Substitutions in a minibinder against a hemerythrin-like protein

The target is a bacterial hemerythrin-like domain-containing protein.

Target sequence: MQPIEPLMREHRLILRMVELMRRELERLRSNVAVDPEFAFVDPAFIDLAVDFLRTYADRCHHGKEEELLFAALAGRDLQSDLKKLLEELIEEHERAREYTRELIRAKEAYLREEKEAVNRVLCYLDKLTAMYPKHIIKEDQHFFIPLMEYFSPEEKEALLAQMWDFDRQLIHERYEEVVAGVENRRACRL

Starting binder sequence: MPEEAFNDPVEQEFLRAFPQLAQFFADAVASDPSSPQGRKDYRDRMKVVLRHLRKLRARVRRELGQ

In silico complex, binder last:
Amino acid sequence: MQPIEPLMREHRLILRMVELMRRELERLRSNVAVDPEFAFVDPAFIDLAVDFLRTYADRCHHGKEEELLFAALAGRDLQSDLKKLLEELIEEHERAREYTRELIRAKEAYLREEKEAVNRVLCYLDKLTAMYPKHIIKEDQHFFIPLMEYFSPEEKEALLAQMWDFDRQLIHERYEEVVAGVENRRACRL
Amino acid sequence: MPEEAFNDPVEQEFLRAFPQLAQFFADAVASDPSSPQGRKDYRDRMKVVLRHLRKLRARVRRELGQ
């Protein structure tokens, strides 16, 4: 099994969430065009989508890409095309983090009844749903496959084991954070 | 065919939007009250529902001359 196969499998689930986000964007656009007064955001869907993007797409998936795959490329003499792609992918990960943060802020502004909030929700849903499919095509079709020529069979096997280890560690880290959060909230009440 | 009895463009636009608001209300009621996330989802969705019901009431009162 190639170490990029788990990453490419995760892309399929990310695209399914992105499609749900696109449907919400289309619903909002249609409703705004027909009757802006009765166009409404579903704040619970936005929270669910943002949680997915921050945890599954970023902490898990981009974490493995950046901390394992990209880190393993440090010091290697990449072909110039691949080096440029690597820089673009890192920038796009940061941009996705920014857009996701702005989407949360837009949803909170919407709940506060701020005048431009619906337009901001539309803006950042549009940016995220446009960006993720293009980013994924770039990784799957233009970056991951050529990149595998830079690793020996032994290095590929080690990377794959690290990917599985990374996934196993995430559940422990998640619930350590959950418990610590409860402890901190209750300590602050004392 | 029922739309042919209602020529008011405002009424037509409202009838088109109302099923989505009703579905959104159903989603809010279906939120799990036993979890913190379900209670937050319920509160947030209900804010949106009540906001739009207020707007609906105001629109109807204007059209009835009240």
């Amino acid at each position: 099994m190639q170490p990029i196969e788990p990453l490419m499998r995760e892309h399929r689930l990310i695209l399914r969430m992105v499609e749900l986000m696109r449907r919400e964007l289309e619903r909002l656009r249609s409703n705004v065009a027909v009757d802006p007064e009765f166009a409404f955001v579903d704040p619970a869907f936005i929270d669910l989508a943002v949680d997915f993007l921050r945890t599954y797409a970023d902490r898990c998936h981009h974490g493995k890409e950046e901390e394992l795959l990209f880190a393993a490329l440090a010091g290697r003499d990449l072909q110039s095309d691949l080096k440029k792609l690597l820089e673009e992918l890192i920038e796009e990960h940061e941009r996705a983090r920014e857009y996701t943060r702005e989407l949360i802020r837009a949803k909170e502004a919407y709940l506060r009844e701020e005048k431009e909030a619906v337009n901001r929700v539309l803006c950042y849903l549009d940016k995220l749903t446009a960006m993720y499919p293009k980013h994924i095509i770039k990784e799957d079709q233009h970056f991951f496959i050529p990149l595998m020529e830079y690793f020996s069979p032994e290095e590929k096997e080690a990377l794959l084991a690290q990917m599985w280890d990374f996934d196993r560690q995430l559940i422990h880290e998640r619930y350590e954070e959950v418990v610590a959060g409860v402890e901190n909230r209750r300590a602050c009440r004392l | 065919m029922p739309e042919e009895a209602f020529n008011d463009p405002v009424e037509q636009e409202f009838l088109r939007a109302f099923p989505q608001l009703a579905q959104f209300f159903a989603d809010a009621v279906a939120s799990d009250p036993s979890s913190p996330q379900g209670r937050k989802d319920y509160r947030d969705r209900m804010k949106v529902v009540l906001r739009h019901l207020r707007k609906l009431r105001a629109r109807v009162r204007r059209e009835l001359g009240q």

All structures here, and all judgments of stronger, weaker or unchanged binding, are computed rather than measured.

The first round makes Q20→E in the binder's second helix, where Q20 hydrogen-bonds to target N31 and rests against target F40. According to the prediction, this makes the binder no better or worse at holding the target. E20 keeps the F40 contact and trades the hydrogen bond for a salt bridge to target R27, plausibly an even exchange. The parent sequence, meaning the best design so far, is replaced only by an improvement, so it stays.

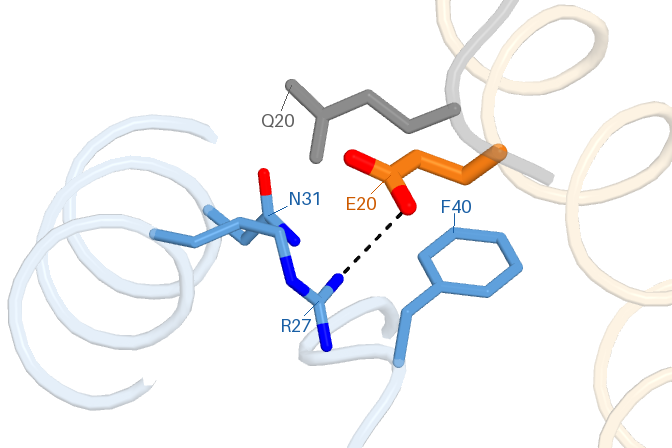
Q20→E near target R27, N31 and F40, with the old side chain gray, the new one orange and target residues blue. In every panel, a dashed line is a polar contact in that particular model; the text counts only contacts that most of the models share.

Next come R51→K and L56→V in the third helix. Binder R51 forms a salt bridge with target E113 and hydrogen-bonds to the target backbone at Y110 and L111, while L56 touches target F38. After these substitutions, the binder likely binds as before. K51 keeps the bond to Y110 but loses the other and the salt bridge, and V56 still reaches F38. A new salt bridge from binder R16 to target D35 may compensate.

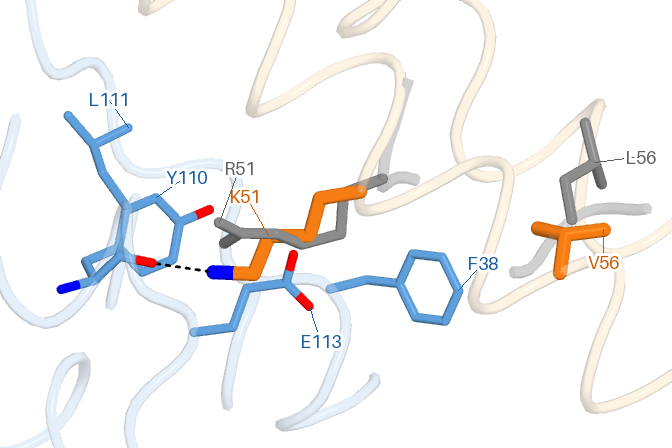
R51→K and L56→V with target F38, Y110, L111 and E113.

R45→N replaces a third-helix arginine that pairs with target D42 and lies against target A44. The binder bearing it is predicted to stick to the target far worse than the parent sequence. N45 only grazes target D42, P43 and A44, probably because asparagine has neither the reach nor the positive charge to engage the aspartate.

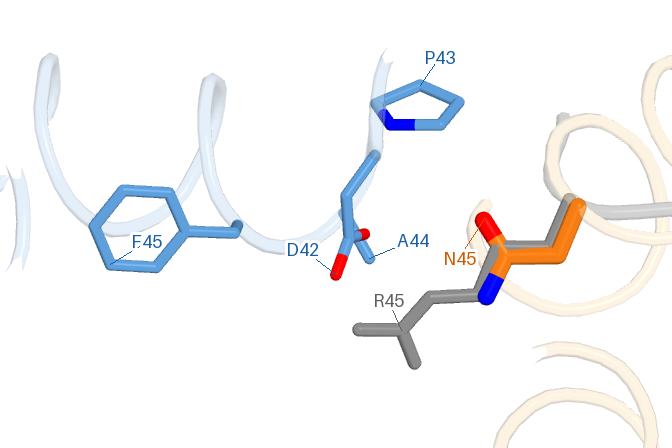
R45→N beside target D42, P43 and A44.

The following round combines F24→Y and H52→S. In the second helix, F24 contacts target F40, D42 and P43. In the third, H52 sits against target F38 and F40 and hydrogen-bonds to the target backbone at E37 and A39. Computationally, this binder binds comparably to the parent sequence. S52 retains only the F38 contact, while Y24 gains a hydrogen bond to the backbone of target V41. Gain and loss may cancel, or neither may matter much.

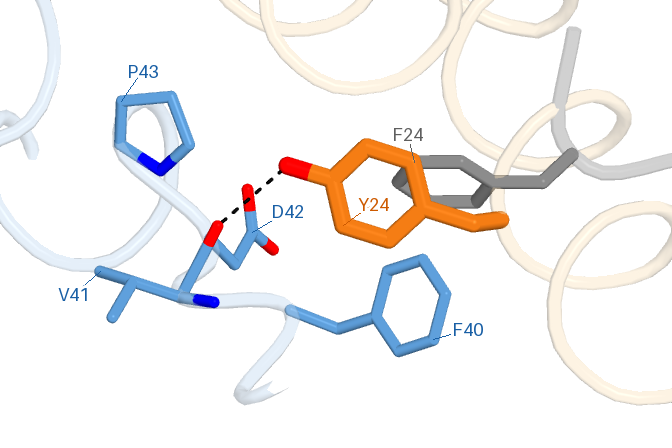
F24→Y near target F40, V41, D42 and P43, with the old binder laid onto the new pose.

F24→Y is then paired with R45→I, altering both the ring against target F40 and the arginine bridging to target D42. With both introduced, the computed verdict is impaired binding. Y24 hydrogen-bonds to target R27, and I45 touches only target A44. Since the tyrosine is tolerated in the previous round, the missing salt bridge is the likelier cause.

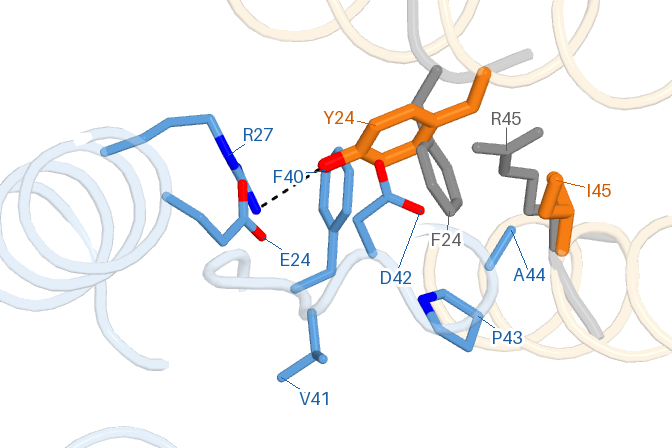
F24→Y and R45→I with target R27, F40, D42 and A44.

L21→F and R45→E change a second-helix leucine resting on target F40 and, again, the partner of target D42. Judged against the parent sequence, this variant's predicted hold is looser. F21 finds no stable contact, and E45 puts a negative charge near D42, although it hydrogen-bonds to the backbone of target A44. Both repulsion and lost packing could contribute, as could the loss of the salt bridge from binder K40 to target D47.

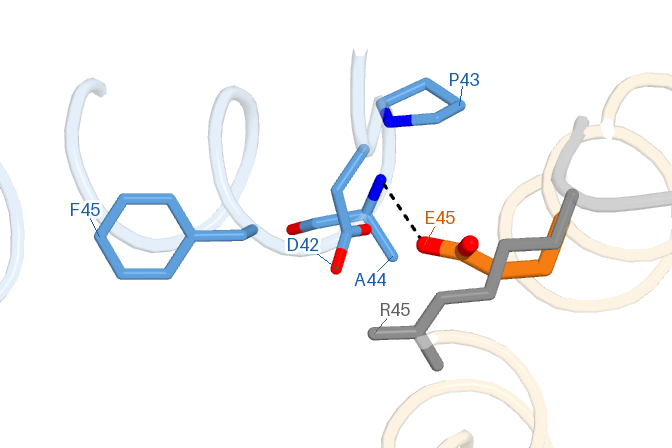
R45→E beside target D42, P43 and A44.

R45→F puts an aromatic ring in place of the arginine that contacts target D42 and A44. According to the prediction, it makes the binder far worse at holding the target. The complex has no reliable modelled arrangement, so new contacts cannot be read. Bulk apparently does not stand in for charge here.

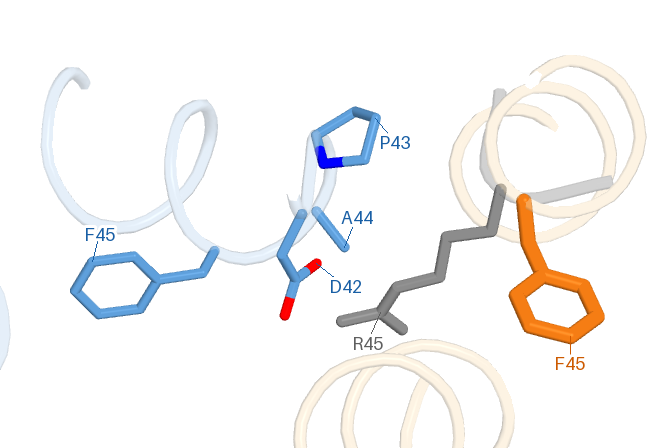
R45→F with target D42, P43, A44 and F45.

R45→A and R54→M replace two third-helix arginines, which pair with target D42 and E113 respectively. After these substitutions, the binder likely binds much more loosely. Its placement on the target is again uncertain. The earlier rounds suggest that losing R45 could be enough, so the effect of R54→M remains unknown.

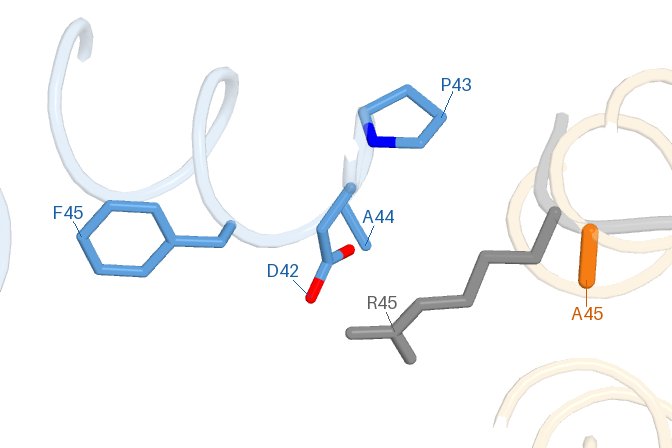
R45→A near target D42, P43 and A44.

F24→L exchanges the ring lying against target F40, D42 and P43 for a smaller, branched side chain. The binder bearing it is expected to stick better than the parent sequence. L24 itself touches only D42 in this model, but binder K47 and H52 gain hydrogen bonds to the target backbone at L111 and F40 respectively. Removing the ring may let the third helix settle more snugly. L24 joins the parent sequence.

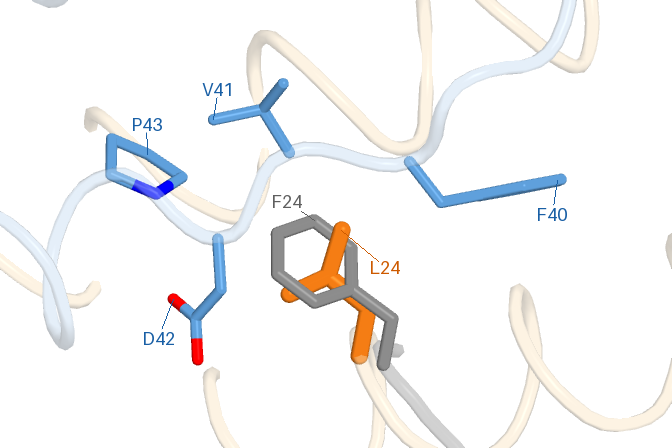
F24→L with target F40, V41, D42 and P43.

D41→E and R51→A follow, both in the third helix. D41 touches target A44 and sits near the like-charged target D47, while R51 engages target Y110, L111 and E113. Computationally, the binder carrying both performs on a par with the parent sequence. E41 keeps its A44 contact and avoids D47, whereas A51 hardly reaches E113. Either reduced repulsion offsets the lost bonds, or R51 contributes less than its contacts suggest.

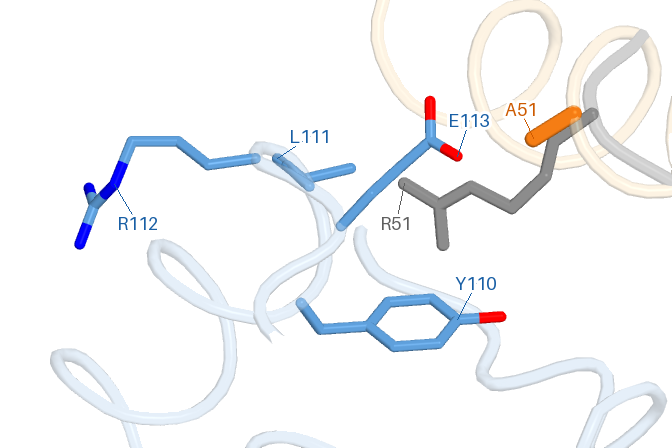
R51→A near target Y110, L111 and E113.

Another round makes E13→W and L24→R. In the first helix, E13 touches target F38 close to the acidic target D35, and in the second, L24 rests on target D42. With these introduced, the predicted verdict is essentially no change. W13 lies against D35 and F38 and hydrogen-bonds to D35, while R24 contacts target F40 but approaches the positive target R27. One charge conflict seems to replace another, and neither substitution is kept.

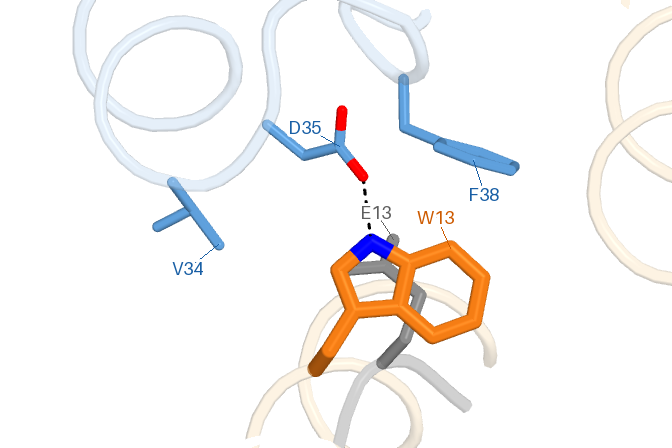
E13→W with target V34, D35 and F38.

M1→S changes the binder's first residue, which lies in a loop without lasting contact with the target. Judged against the parent sequence, the variant's modelled hold is firmer. S1 makes no lasting contact either. Elsewhere, binder Q20 gains packing against target R27 and binder E13 no longer crowds target D35, while some other packing is lost. These contacts do not clearly explain the gain. S1 is carried forward.

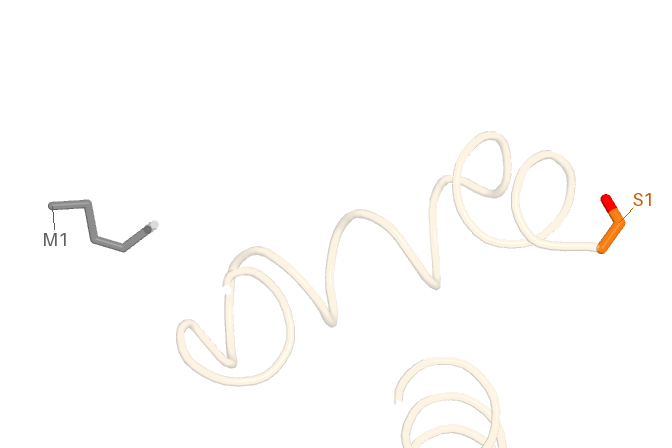
M1→S with the old binder laid onto the new pose and no target residue close enough to draw.

Q20→G and R45→E come next. In the current parent, Q20 hydrogen-bonds to target R27 and N31, and R45 still pairs with target D42. According to the prediction, the pair leaves the binder far worse at holding the target. G20 loses those bonds and merely brushes target F40, and E45 again faces D42 with a like charge. The charge reversal probably hurts, and glycine may add to the cost by shedding contacts and destabilizing its helix.

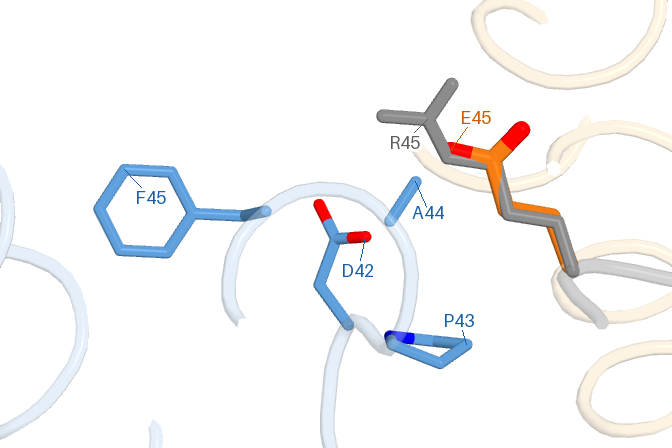
R45→E with target D42, P43, A44 and F45.

R51→M and L56→F alter the arginine against target Y110 and E113 and the leucine against target F38. After these substitutions, the binder is predicted to bind tighter. M51 keeps the packing without the hydrogen bond to the Y110 backbone. F56 meets F38, as binder F18 now does too, and binder H52 gains a hydrogen bond to the backbone of target A39. An aromatic cluster around F38 is a plausible reason, though this round cannot separate the two substitutions. Both enter the parent sequence.

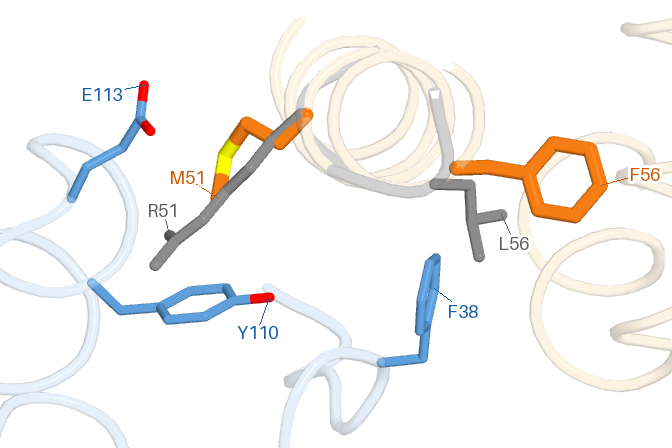
R51→M and L56→F with target F38, Y110 and E113.

M51→R puts arginine back where methionine lies against target Y110 and E113, leaving F56 in place. This binder is predicted to stick about as well as the parent sequence. R51 recovers its backbone hydrogen bonds and its salt bridge to E113, but binder R54 loses its own bridge to that glutamate, so the arginines may compete. With position 51 making little difference, L56→F probably accounts for the preceding gain. The parent keeps M51.

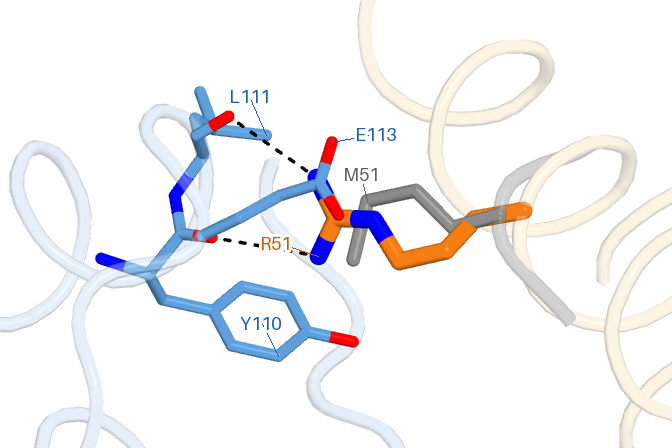
M51→R near target Y110, L111 and E113.

The best design overall carries M1→S, F24→L, R51→M and L56→F. It is predicted to bind far better than the start, with a confidently modelled interface.

Final binder sequence: SPEEAFNDPVEQEFLRAFPQLAQLFADAVASDPSSPQGRKDYRDRMKVVLMHLRKFRARVRRELGQ

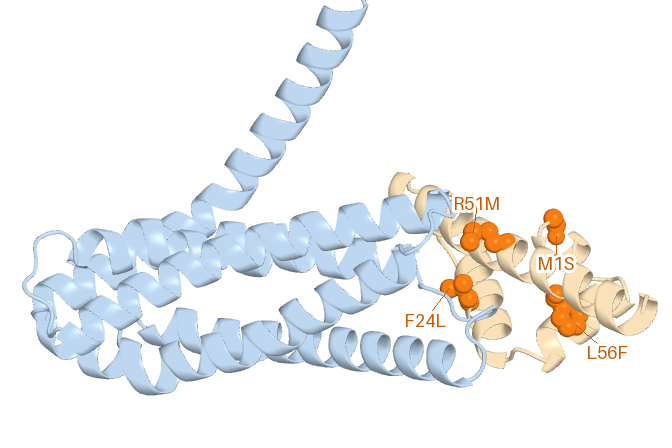
The whole final complex, with the target pale blue, the binder pale orange and the side chains that differ from the start as orange spheres.

The predictions favor, most clearly, arginine at binder position 45 opposite target D42. Every variant that replaces it, whether with a polar, hydrophobic or acidic residue, has weaker predicted binding. Other positive binder residues also meet acidic target residues: K40 pairs with D47, R54 with E113, R59 with D35 and E37, and R62 with E37. None of these is tested alone.

The predictions also favor hydrophobic cover for the target's F38 and F40. Phenylalanine appears best among the residues tried at binder position 56, joining F18 and H52 around target F38. Binder Q20, L21, L24, V48 and H52 surround target F40, with Q20 also hydrogen-bonding to target N31. Leucine is preferred to phenylalanine at position 24, while position 51 accepts varied side chains. The main thing to avoid is removing or reversing the charge at position 45. Glycine at 20 and phenylalanine at 21 also deserve caution, although each appears only alongside R45→E.